# A nanobody against a Brix domain protein

How does a small binder hold a surface where greasy side chains sit among acidic ones, beside a loop with exposed backbone? Each kind of group needs a different partner, and burying a polar group without one is costly. That is the problem posed by our target, a probable Brix domain-containing ribosomal biogenesis protein from Sulfolobaceae.

Here is the target: MHIHRTRIVITSSRDPSIRTRNFLNVLTFVLPDSVKITRGKKSKIEIFERAINLGALYLLFVLAKNGNPLRIIVYDLESLSIKYFFKLSGLSLPSDYNVSLNQIKGHSNVCIKLNECDFLRDFLVDMNMYNLTNNCDVVVNSRLIHTNICELLFMLTTKNIKFLKMILEA

And here is the starting nanobody: QVQLVESGGALVQPGGSLRLSCAASGFAVSNYLMRWYRQAPGKEREWVAGMRSDGARTSYEDSVKGRFTISRDDARNTVYLQMNSLKPEDTAVYYCNVLIGGLYWGQGTQVTVSS

Folding the sequences together gives this model.
Amino acid sequence: MHIHRTRIVITSSRDPSIRTRNFLNVLTFVLPDSVKITRGKKSKIEIFERAINLGALYLLFVLAKNGNPLRIIVYDLESLSIKYFFKLSGLSLPSDYNVSLNQIKGHSNVCIKLNECDFLRDFLVDMNMYNLTNNCDVVVNSRLIHTNICELLFMLTTKNIKFLKMILEA
Amino acid sequence: QVQLVESGGALVQPGGSLRLSCAASGFAVSNYLMRWYRQAPGKEREWVAGMRSDGARTSYEDSVKGRFTISRDDARNTVYLQMNSLKPEDTAVYYCNVLIGGLYWGQGTQVTVSS
């Protein structure tokens, strides 16, 4: 029997805004096998230790400025090195689409069928978002906006409801 | 007190094999992610291999996959790195590492692969 393991731990810089906390929450729904750890008073070392103890492969930090998420840093926990570093140049949360988190909760099959953003391929593989099944609860549309700038749009397959958009710049 | 002592480094010919040991004290190796790193002359220290606390999940840097094997003896509180098919580019000081409230390193053991 295979025990379900945490793949990705998600956290933030200290003292996150409501918008940052909401972003962390929706990320736990769209990143397979992910869990949020509240940063609180914990040092970066403590966060690494907790993520490793959960068996995670990756630690994802959301960094904010003036209450707005601005950057995503992904650590590889095997080597303790930064593997991905993105600017978050655009963000629309479920509340921006008038979608509650309860409408998203319980939808676990997230699929990206076509990826226009070649520079994101390794990241999407590492986040376990390439899904070859036809049974997708959430579809991710990737669109290359400019060299190294990608729009990721997340939609519930039922009624094609948009609920999350991220513009990632490498 | 957390302490790591590496041993087993040697001069070996290309294609040869070598087994490194990392003797740990102050903690049980079975409770932590244990890692090997190496540092070649003029280069930054790089990760080589890791073993999770369950002893089953192991990981390797691409250039050593299939040649190096990390293993562990819980009774001796020791972590090993079996290195086969050694190449000149494997020449480095090898360190073991653990994260317990901070990063801890051993003193390192020198591996030299040369004819």

Every structure and effect we discuss is predicted, and none rests on a binding measurement. Residues are numbered sequentially along each chain, with no antibody numbering scheme.

On the target, the site includes helical residues I45, F48, E49 and I52, loop stretches G55 to L57 and L77 to S79, and the strand residue L80. Each candidate is built from the incumbent, our best design so far, and compared with it.

## CDR3 and the edge of the helix

We begin with I100K in the binder's CDR3, where isoleucine only grazes target E49. This variant is predicted to leave the binder better able to bind, and it becomes the incumbent. Lysine also just brushes E49, so the contacts do not explain the gain, though a positive charge may suit this acidic neighborhood.

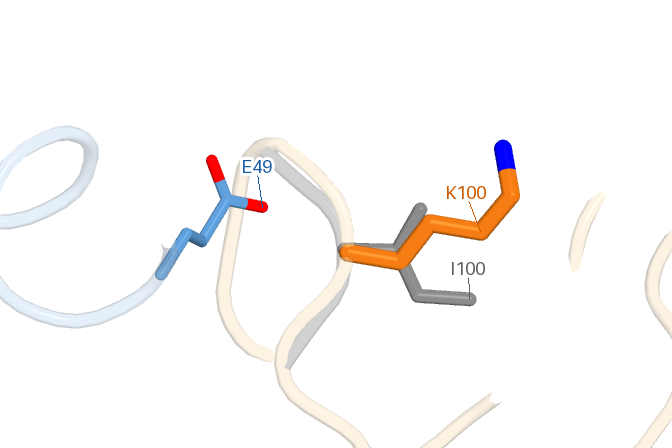
I100K beside target E49, with the old side chain in gray, the new one in orange and target residues in blue. Here and below, any dashes link polar atoms that lie close in one sampled model; the discussion ignores those that don't recur across predictions.

## CDR1, CDR2 and the target's loops

Next comes R35K in CDR1. The arginine hydrogen-bonds to the backbone of target L77 and E78 and rests against L80. With R35K, the binder is expected to bind far less avidly, so arginine stays. No reliable pose emerges. Lysine keeps the charge, but probably lacks the reach and the spread of hydrogen-bond donors that arginine offers.

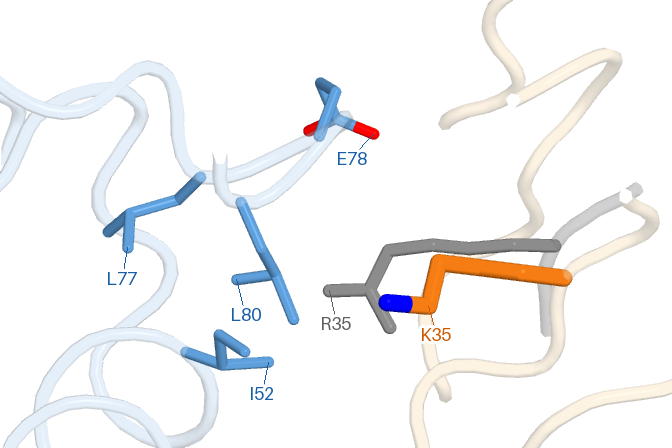
R35K with target I52, L77, E78 and L80.

Nearby, L33F replaces a CDR1 leucine that lies against target I52. The prediction is an affinity gain, and we carry it forward. Phenylalanine keeps I52 and also reaches target E78, suggesting that the larger ring fills space between helix and loop.

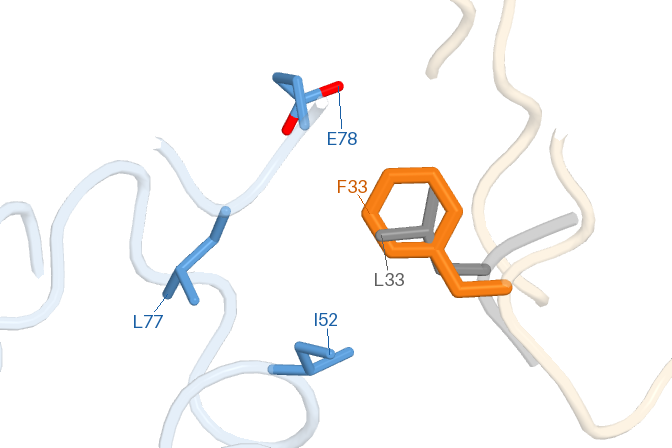
L33F with target I52, L77 and E78.

In CDR2, R57K exchanges an arginine that hydrogen-bonds to the backbone of target G55. The variant is modelled as less able to bind, and the incumbent stands. Lysine finds no lasting contact, and binder S59 loses its packing against target E78. The arginine may therefore help seat the surrounding loop.

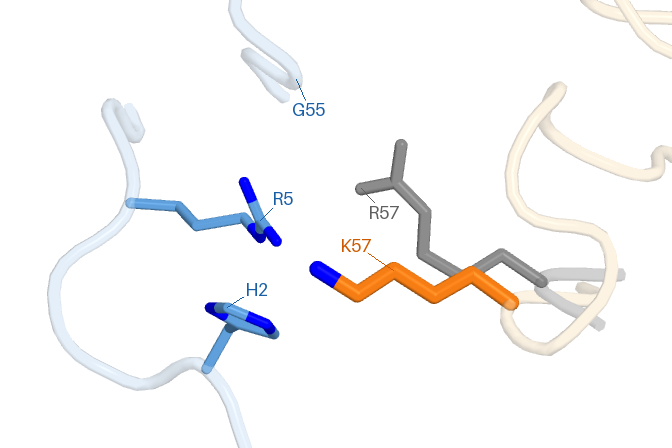
R57K with target H2, R5 and G55.

## CDR3 and the helix face

This candidate pairs A28T in CDR1 with L99M in CDR3. The alanine has no persistent target contact, while the leucine sits against target I45 and E49. With both substitutions, the binder is expected to bind much as before, and neither is kept. Threonine stays clear of the target. Methionine adds target F48 and L80 to the leucine's contacts, without evident benefit.

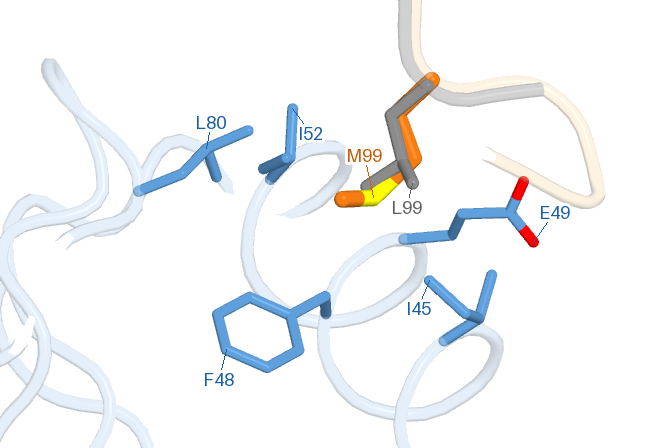
L99M, from the paired candidate, with target I45, F48, E49, I52 and L80.

Now take L99M alone, replacing the same leucine on target I45 and E49. Predicted affinity is about level, so the incumbent is unchanged. Methionine again spreads to F48 and L80. Perhaps the cost of ordering its flexible chain offsets the wider packing.

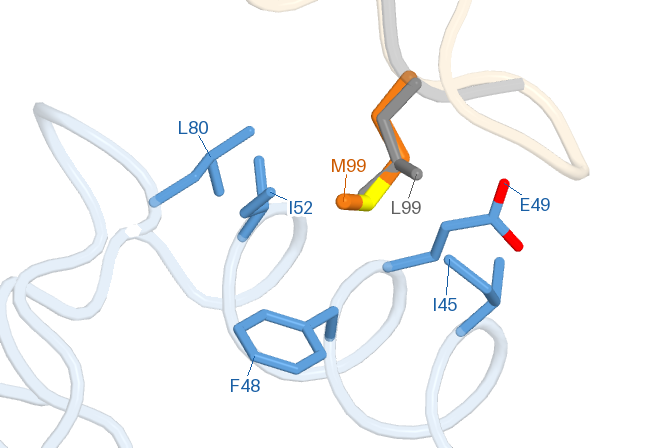
L99M with target I45, F48, E49, I52 and L80.

## CDR1 and the loop backbone

R35I returns us to the binder arginine that bonds to the L77 and E78 backbone and leans on target L80. This variant is predicted to be far less able to bind, and we leave it behind. It has no dependable pose. Isoleucine offers a greasy surface but no side-chain donors, so both substitutions here point to the importance of arginine's hydrogen bonds.

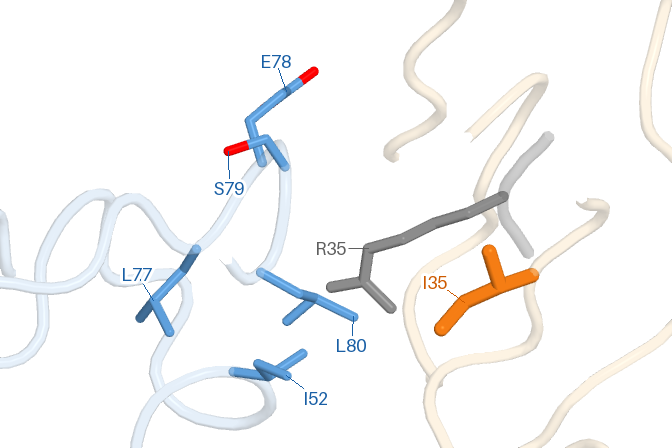
R35I with target I52, L77, E78, S79 and L80.

## CDR3, from the strand to the helix

Here N97L joins L99M. The binder's N97 makes only glancing contact with target L80, and L99 lies on target I45 and E49. With this pair, the binder is predicted to bind more avidly, and both enter the incumbent. L97 still hardly touches L80, while M99 covers I45, F48, E49 and L80.

Since L99M alone makes little difference, the gain seems to need N97L, possibly in cooperation with methionine. Leucine may make a better nonpolar neighbor or steady the base of CDR3, but the contacts do not settle this.

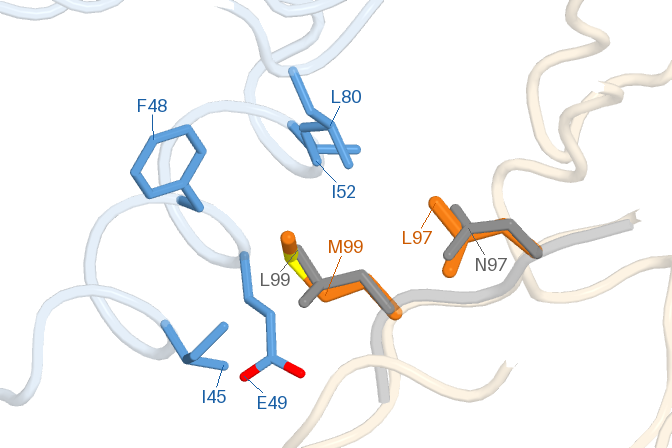
N97L and L99M with target I45, F48, E49, I52 and L80.

L97R now puts a charge in place of that leucine at the fringe of target L80. The prediction is a large affinity loss, and leucine remains. No convincing pose is found. A long, charged side chain is probably hard to accommodate beside this nonpolar patch.

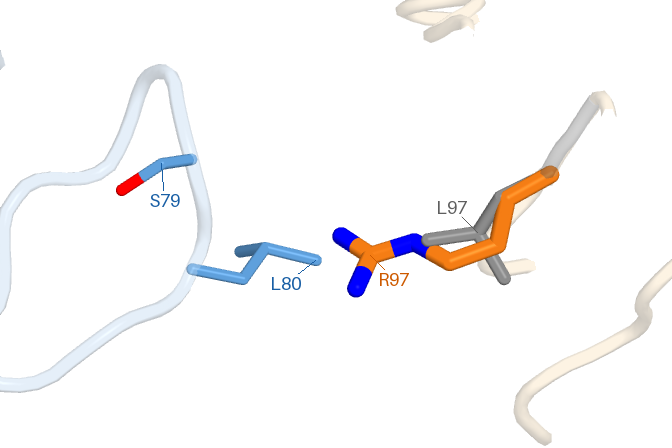
L97R laid onto the incumbent's pose, with target S79 and L80.

M99K replaces the binder methionine that covers target I45, F48, E49 and L80. The variant is modelled as much less able to bind, so methionine stays. The complex has no trustworthy pose. Although E49 is close, lysine would likely bury its charge among hydrophobic groups.

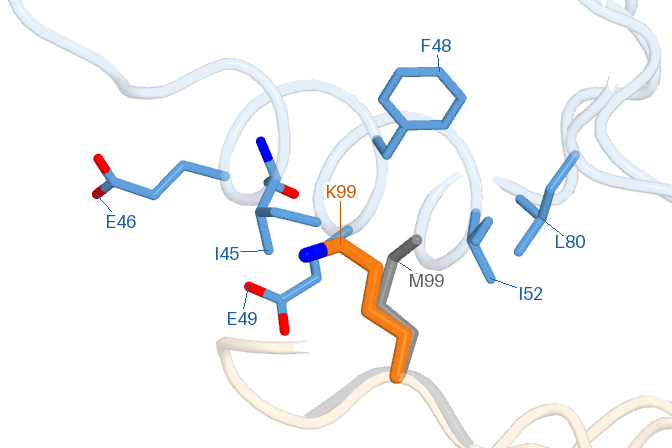
M99K laid onto the incumbent's pose, with target I45, E46, F48, E49, I52 and L80.

M99I offers those same target residues a branched hydrocarbon instead. With M99I, the binder is expected to bind far less avidly, and we keep the incumbent. Isoleucine retains E49 and L80 but loses I45 and F48. Leucine serves about as well as methionine in the earlier comparison, so the trouble is probably shape: isoleucine branches right beside the backbone.

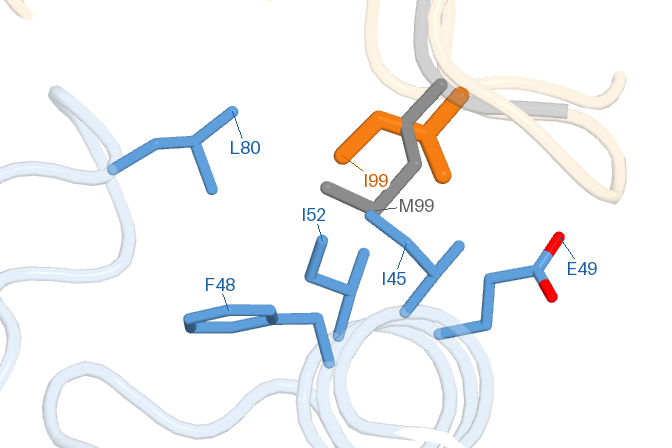
M99I with target I45, F48, E49, I52 and L80.

Further along CDR3, G101L adds a side chain to a glycine whose backbone hydrogen-bonds to target E49. Affinity is predicted to fall, and glycine is retained. The hydrogen bond survives, so the contacts leave this loss unexplained. The loop may prefer a conformation that comes more easily to glycine.

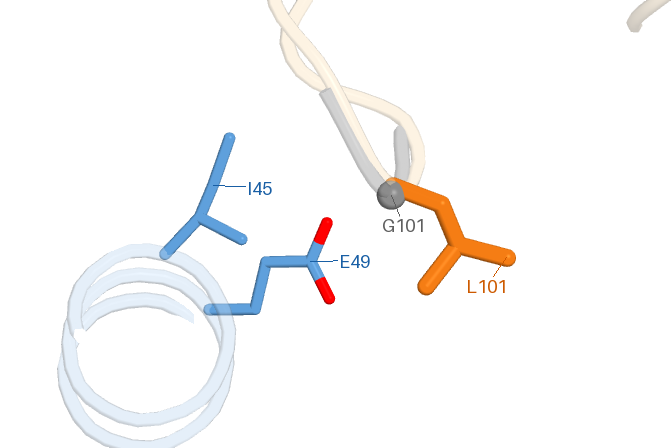
G101L with target I45 and E49.

## CDR2 and the acidic loop

S59E changes a binder serine that both hydrogen-bonds to and nestles against target E78. This variant is predicted to be far less able to bind, and it goes no further. Its pose is uncertain. The likely cause is that a small donor gives way to a larger acid facing another acid.

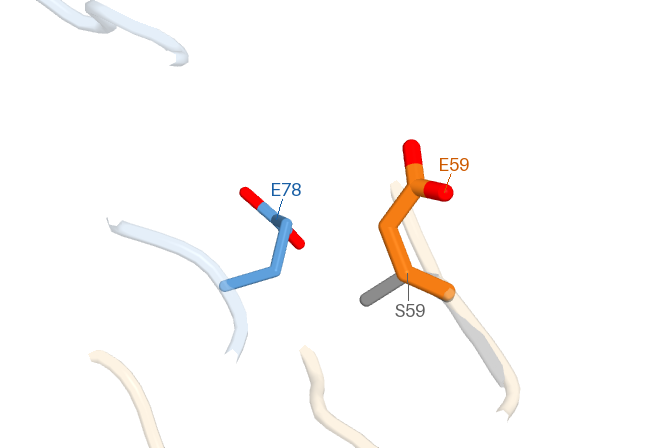
S59E laid onto the incumbent's pose, with target E78.

## The base and edge of CDR3

L97P revisits the binder leucine that skims target L80. With proline there, the binder is expected to bind much less avidly, so leucine holds its place. No reliable pose results. Proline removes a backbone donor and constrains the chain, which could distort the strand leading into CDR3.

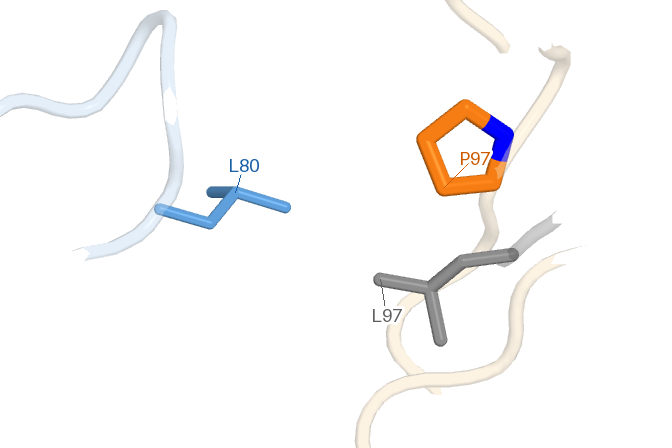
L97P with target L80.

K100R swaps one base for another where the binder's lysine lightly touches target E49. The prediction is roughly equal affinity, and lysine stays. Arginine makes the same marginal contact, consistent with a general benefit from charge that needs no precise geometry.

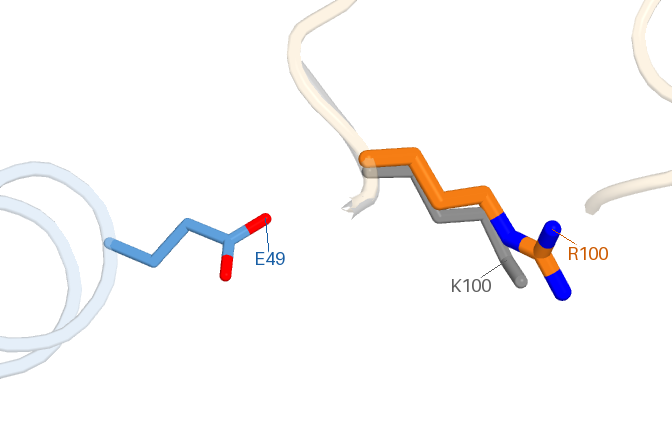
K100R with target E49.

## CDR2 at the rim

R57W replaces the binder arginine that bonds to the backbone of target G55, despite lying near the like charge of target R5. The variant is modelled as far less able to bind, and arginine is kept. Tryptophan settles against target L57 but gives up the G55 bond. Both substitutions here lose that bond, which seems to matter more than relieving repulsion or adding packing.

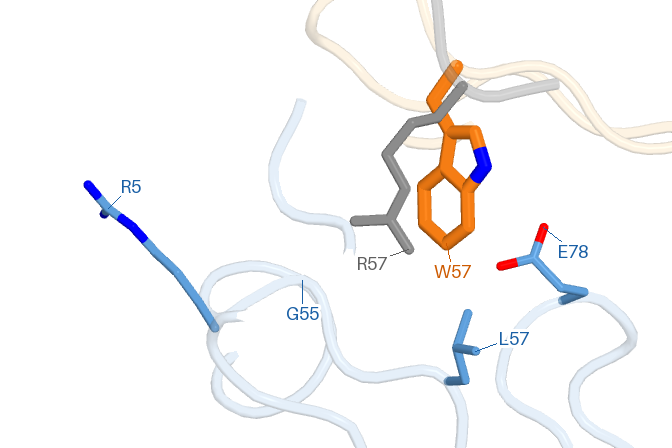
R57W with target R5, G55, L57 and E78.

## What this target asks of a binder

The best design overall carries L33F, N97L, L99M and I100K. It is predicted to bind far better than the starting nanobody, with a confidently modelled interface.

Its sequence is: QVQLVESGGALVQPGGSLRLSCAASGFAVSNYFMRWYRQAPGKEREWVAGMRSDGARTSYEDSVKGRFTISRDDARNTVYLQMNSLKPEDTAVYYCLVMKGGLYWGQGTQVTVSS

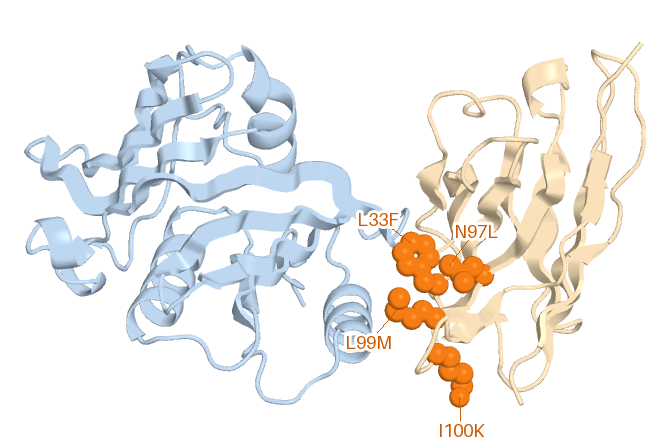
The final complex, with the target in pale blue, the binder in pale orange and side chains that differ from the start as orange spheres.

Toward the target's loops, the predictions favor well-placed hydrogen bonds: arginine at binder positions 35 and 57 for the backbone, and serine at 59 for E78. Other binder contacts persist but go untested. R52 forms a salt bridge with target E78, while framework Y37 and W47 bond to the backbone of S79 and E78, respectively.

Toward the helix and L80, the predictions favor nonpolar side chains of the right shape: phenylalanine at binder position 33, and leucine at 97 together with methionine at 99. Beside target E49, they favor lysine or arginine at 100 and glycine at 101.

They argue against replacing R35 or R57, even with lysine, and against an acid facing target E78. They also disfavor a positive charge at 97 or 99, proline at 97, isoleucine at 99 and bulk at 101.